Side-chain changes in a minibinder against an actinomycete antitoxin

The target was an antitoxin from Actinomycetes, or possibly one domain of it: MSEPASFTPRPRASKRHTPSFDTDNFLRELDVITRRVERVTGVPAETFNADCPEYDSACMMIIRLAGFLEREAYAPYMDALSSVEKRALRTARNIAAHSGYQSMDDKLLWTAVTRNVPDMIERLRTAVQADR

The starting binder had 69 residues: MSYVEKALEEMGGAAEILFAALAKAPDKVIKDAIKDVGKELGIESEDDMKEFVKLFKKNIDEEASFEDQ

Co-folded model of the target and the binder:
Amino acid sequence: MSEPASFTPRPRASKRHTPSFDTDNFLRELDVITRRVERVTGVPAETFNADCPEYDSACMMIIRLAGFLEREAYAPYMDALSSVEKRALRTARNIAAHSGYQSMDDKLLWTAVTRNVPDMIERLRTAVQADR
Amino acid sequence: MSYVEKALEEMGGAAEILFAALAKAPDKVIKDAIKDVGKELGIESEDDMKEFVKLFKKNIDEEASFEDQ
């Protein structure tokens, strides 16, 4: 009787848990989100709506943040977000996947991205930088 | 303030993300998502959960109507 090949593939050897390549990559992704937040902030709240190109950027920033929760390489840093913040990100992504990316309320999306996402980004950045 | 009100306040920025995602969603989607959040916040009793859902939905409606005067 022979064993099937590769029952438990060995994970690629990671350098402890925070290889410098992965942390540099994460910081670059955080920088992209920061620049996009700045562009959204430049749109007055009362003119922000689903027809604005910045609306799609705002939606995608929420989706990118939620996507970090799926990245094994970023897992050591994700405790910088609270458990309810992580739940909220997953919920927003699930709704967008089922209802379409323009399903979010435009004024509430503006508020979330301009008032609340920057604090999340800075907590993540601090966690990554402390580990470098 | 009540346990439920304190839980809502401790959501912080998570509340704003959920408001944006849920404001135009069907009522069942809103209720299911809020119950999951309430469990994450440690709301255990059925009565407290019903109050949390009610309070959260009220805050969605207030936030969605806030910008126009």

The site comprised two helical stretches of the target, S83 to S99 and D106 to M120, and the loop between them. Binder helix 2 supplied most of the starting interface, with I17 against target A88, L89 and M120, and A20 sharing a backbone hydrogen bond with target D105. All structures and changes in binding were computed, and none was confirmed by measurement. Each mutant was made from the best design so far, called the reference, and compared with it.

1. Changing S to T at binder position 2 gave a mutant predicted to match the reference, which was kept. Neither side chain at this loop position made steady contact with the target.

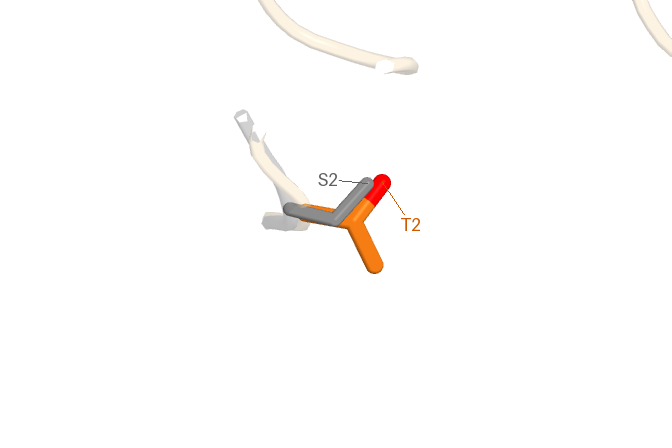
S to T at position 2, with no target residue near enough to draw; close-ups show old side chains in gray, new ones in orange and target residues in blue. Each close-up shows one of several predicted models, with close polar atoms joined by dashes; the text follows the consensus of the predictions, so the two can differ.

2. E to D at position 16 with F to P at position 19, both in helix 2, appeared highly detrimental to predicted binding. D16 kept the packing against target T111, A112 and N116, adding a salt bridge to R115 and a hydrogen bond to N116. P19 only grazed target L108, where F19 had rested. Proline lacks the amide hydrogen a helix relies on, so it may have outweighed those gains. The pair was discarded.

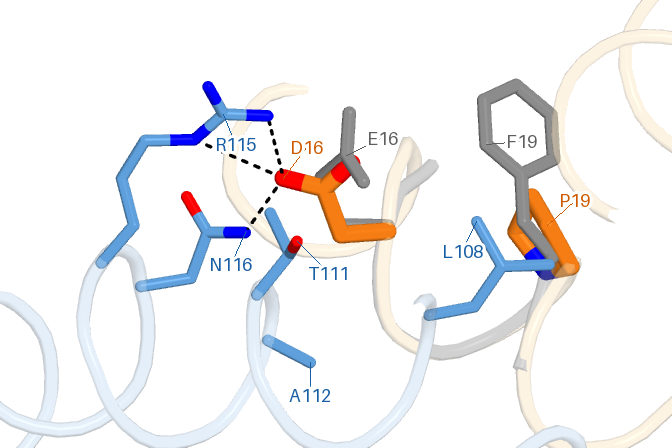
E to D at position 16 and F to P at position 19, with target L108, T111, A112, R115 and N116.

3. For L to V at position 22 in helix 2 with V to A at position 29 in helix 3, predicted affinity declined, and the reference stood. Both original residues lay against target I95. V22 still reached it, but A29 did not, and binder L18 lost contact with target A88. The shorter side chains probably covered this nonpolar surface less well.

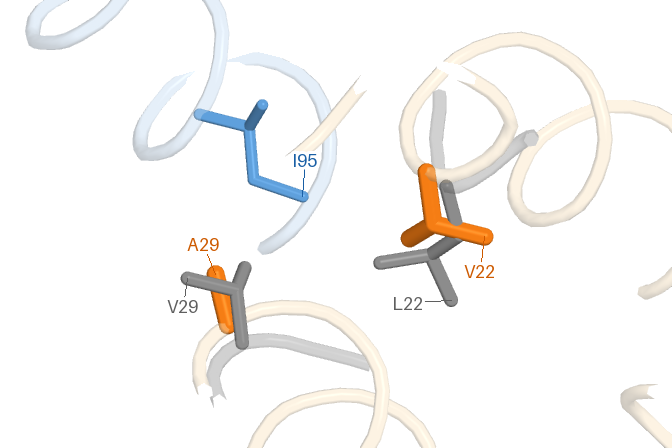
L to V at position 22 and V to A at position 29, with target I95.

4. I to M at position 17 with D to W at position 36 was expected to lower affinity greatly and was dropped. I17 had occupied the hydrophobic patch of target A88, L89 and M120, while D36 in helix 3 had only brushed target R87. The mutant could not be placed reliably on the target, so its contacts offered no explanation.

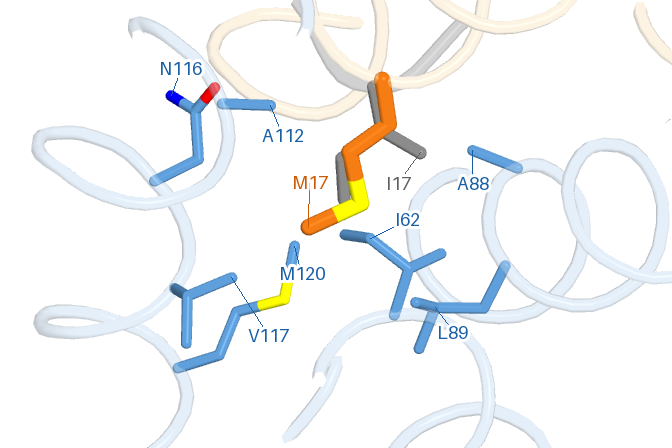
I to M at position 17, with target residues including A88, L89 and M120.

5. With E to D at position 67 in helix 4, the mutant was predicted to bind about as well as the reference and was not adopted. The shorter aspartate lost the contact with target K107, which suggested that this contact contributed little.

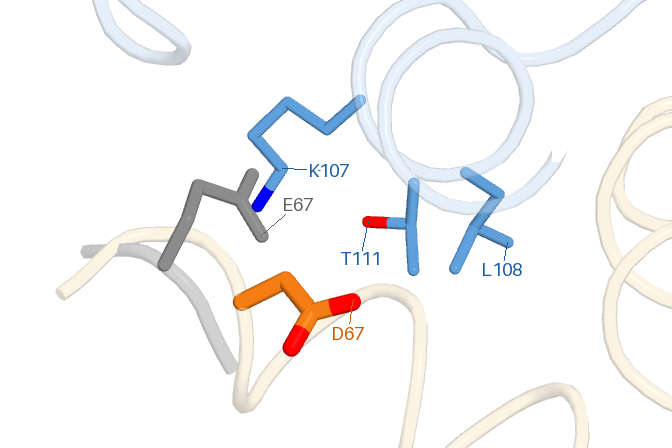
E to D at position 67, with target K107, L108 and T111.

6. E to R at position 16 with A to G at position 23 appeared very harmful to modelled binding and was set aside. R16 touched target T111 and hydrogen-bonded to N116 but left A112. A23 had packed against target D105, whereas G23 only skimmed S103 and D105. Lost packing, the reversed charge or glycine's loosening of helix 2 could each have contributed.

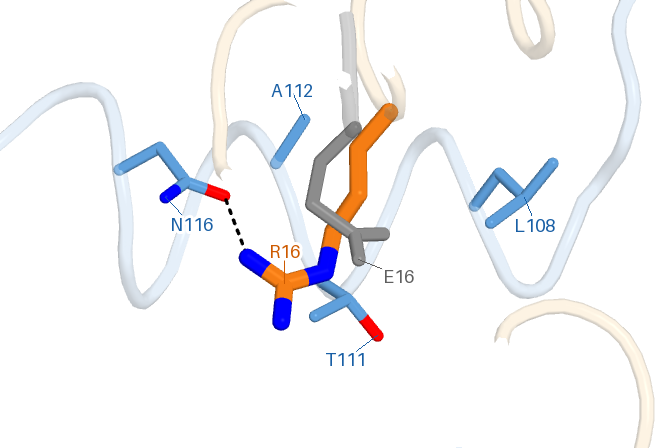
E to R at position 16, with target L108, T111, A112 and N116.

7. For E to I at position 16 with L to M at position 18, computed affinity fell below that of the reference, which stayed. I16 held target T111 and A112 but lost N116, and M18, like leucine, met target A88 and T91. A nonpolar side chain may have suited the surroundings of target N116 poorly, or flexible methionine may have fitted less snugly.

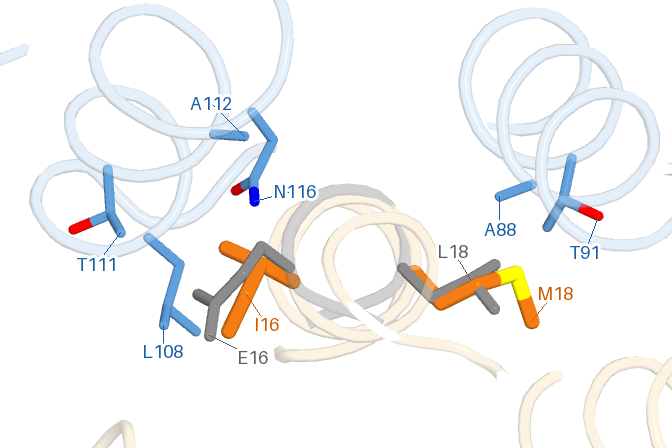
E to I at position 16 and L to M at position 18, with target residues including A88, T91, T111, A112 and N116.

8. A to Q at position 25 was expected to raise affinity, and this mutant became the reference. The loop alanine had made no lasting contact. Glutamine reached target I95 and hydrogen-bonded to S99, its methylene groups and amide apparently suiting these adjacent nonpolar and polar residues. The gain came even though binder V29 left target I95 and binder E63 left target L108.

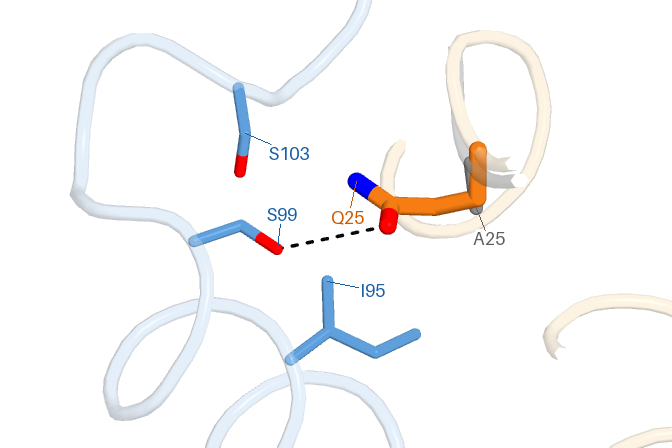
A to Q at position 25, with target I95, S99 and S103.

9. With A to H at position 14 in helix 2 and V to Y at position 37 in helix 3, the reference remained by far the better predicted binder. H14 kept alanine's contacts with target V84 and E85 and added a hydrogen bond to S82. Y37 pressed on target V84 and R87, which valine had scarcely reached. Despite some new contacts elsewhere, binder M11 and L41 lost target V84, and binder E40 stopped packing against target S83. The larger rings may have crowded out their neighbors.

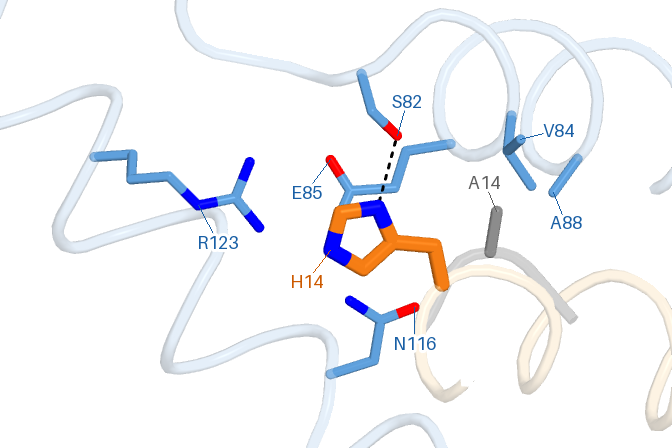
A to H at position 14, with target residues including S82, V84 and E85.

10. E to V at position 40 with D to H at position 68 appeared beneficial to predicted binding, and both were carried forward. In helix 3, V40 gave up a hydrogen bond to target S83 and a salt bridge to R87 but packed against S83, V84 and R87. In helix 4, where D68 had no stable contact, H68 lay against target D105 and K107 and hydrogen-bonded to D105. Nonpolar cover for target V84 and a partner for acidic target D105 were both plausible causes, but neither change was tested alone.

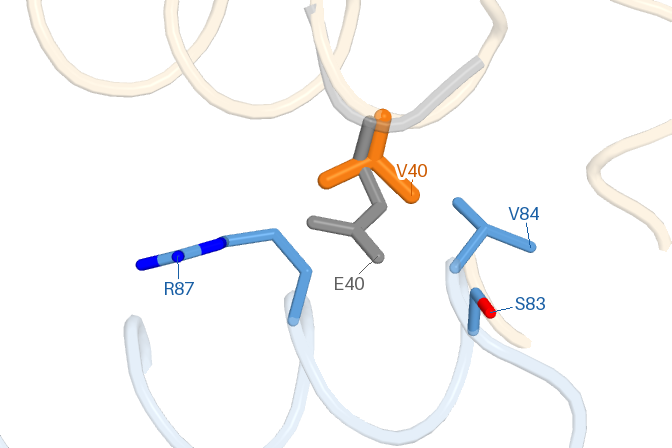
E to V at position 40, with target S83, V84 and R87.

11. For F to Y at position 19 with E to A at position 67, predicted affinity improved, giving a new reference. F19 had by now only a marginal contact with target L108, whereas Y19 packed against it. E67 had also rested on that leucine, while A67 hardly reached it or target K107. An aromatic ring may have suited the leucine better than a charged side chain did, although the credit belonged to the pair.

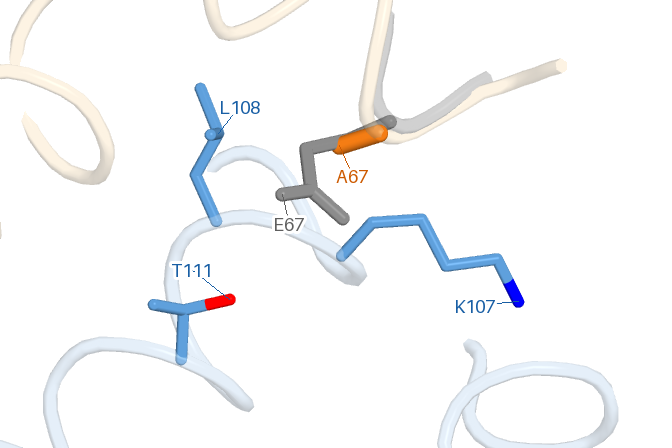
E to A at position 67, with target K107, L108 and T111.

12. I to F at position 17 with A to E at position 67 was expected to weaken binding sharply and was rejected. F17 kept target M120, lost A88 and reached target I62, L89, A112, N116 and V117, while binder E16 lost target N116. E67 lay against target K107 and L108. Since earlier references had carried E67, suspicion fell mainly on the ring, which may have been too bulky despite its wider contacts.

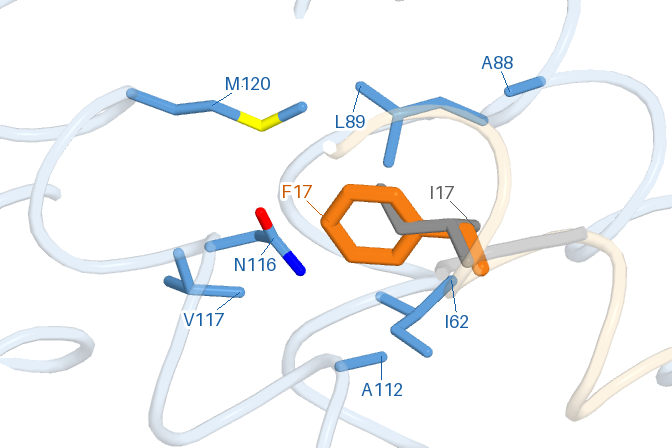
I to F at position 17, with target I62, A88, L89, A112, N116, V117 and M120.

13. With E to T at position 16 and F to K at position 66, the mutant was predicted to equal the reference and did not replace it. T16 kept target A112 and exchanged N116 for T111. Binder I17 gained target I62, and binder A67 gained target K107. Neither residue at position 66, in helix 4, steadily engaged the target.

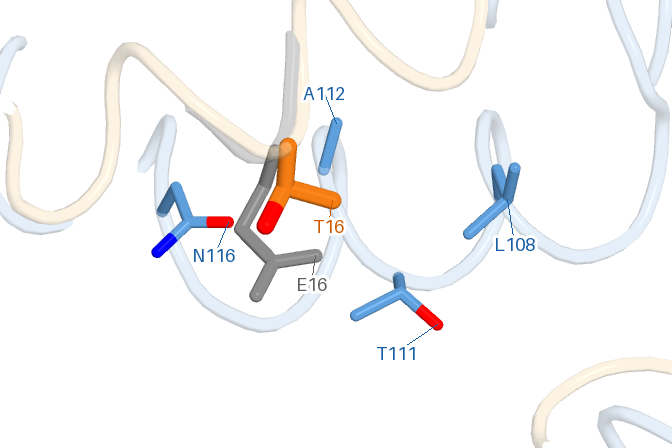
E to T at position 16, with target L108, T111, A112 and N116.

14. M to L at position 11 in helix 1 appeared inconsequential for predicted binding, and methionine was retained. Leucine only grazed target V84, against which methionine had packed, so that contact seemed dispensable.

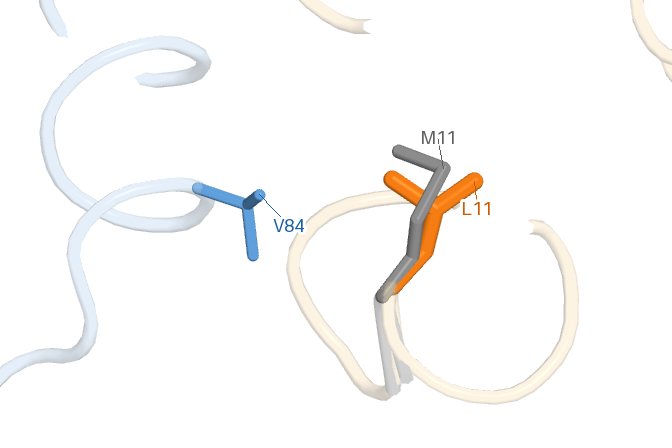
M to L at position 11, with target V84.

15. For E to T at position 16 alone, computed affinity showed no real departure from the reference, which was kept. Threonine again held target A112 and traded N116 for T111, and binder A67 met target K107. The negative charge at position 16 therefore seemed unnecessary.

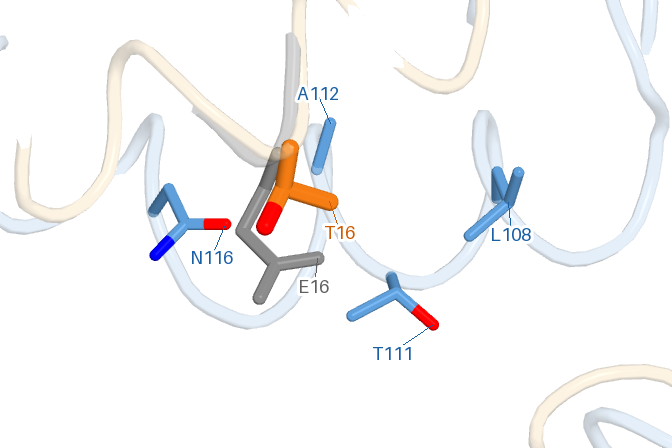
E to T at position 16, beside target L108, T111, A112 and N116.

16. K to R at position 6 with E to T at position 16 was expected to leave affinity essentially intact, and neither was adopted. Position 6, in helix 1, made no persistent contact with either side chain. T16 and A67 repeated the contacts of the previous mutant, again suggesting an even trade.

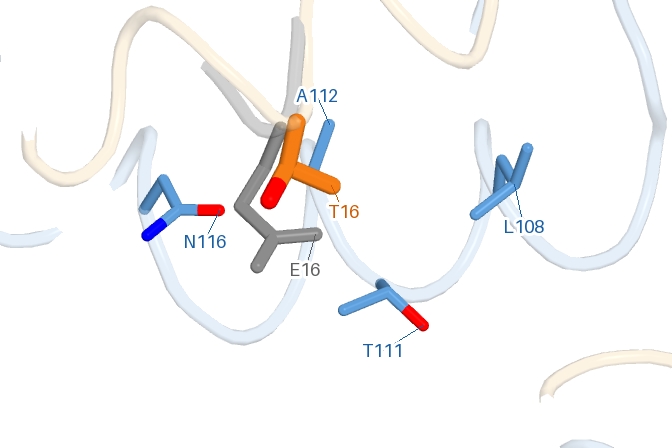
E to T at position 16, near target L108, T111, A112 and N116.

The best design was mutant 11, which carried Y19, Q25, V40, A67 and H68 and was predicted to bind far better than the starting binder: MSYVEKALEEMGGAAEILYAALAKQPDKVIKDAIKDVGKVLGIESEDDMKEFVKLFKKNIDEEASFAHQ

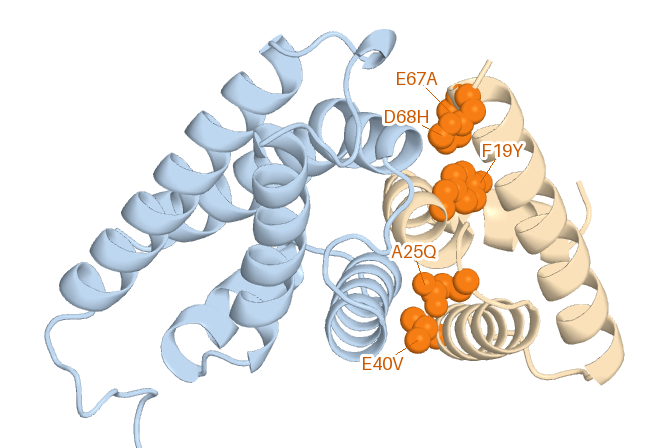
The final complex, with the target in pale blue, the binder in pale orange and side chains that differ from the start as orange spheres.

The predictions favored a largely nonpolar face on binder helix 2: A14 at target V84 and E85, I17 at target A88 and M120, L18 at target A88 and T91, A21 at target A92, and L22 at target I95, with the A20 backbone bonded to target D105. The clearest addition was glutamine at position 25, spanning target I95 and S99. Also favored, though only as pairs, were nonpolar V40 with hydrogen-bonding H68, and aromatic Y19 with small A67. Position 16 accepted glutamate or threonine, and positions 2, 6, 11 and 66 tolerated the changes tried.

The predictions disfavored proline or glycine in helix 2, rings at positions 14, 17 and 37, and shorter side chains at positions 22 and 29. Mutants with arginine or isoleucine at 16, methionine at 17 or 18, or tryptophan at 36 also fared poorly. All these cautions came from paired changes, so no single residue could be blamed with certainty.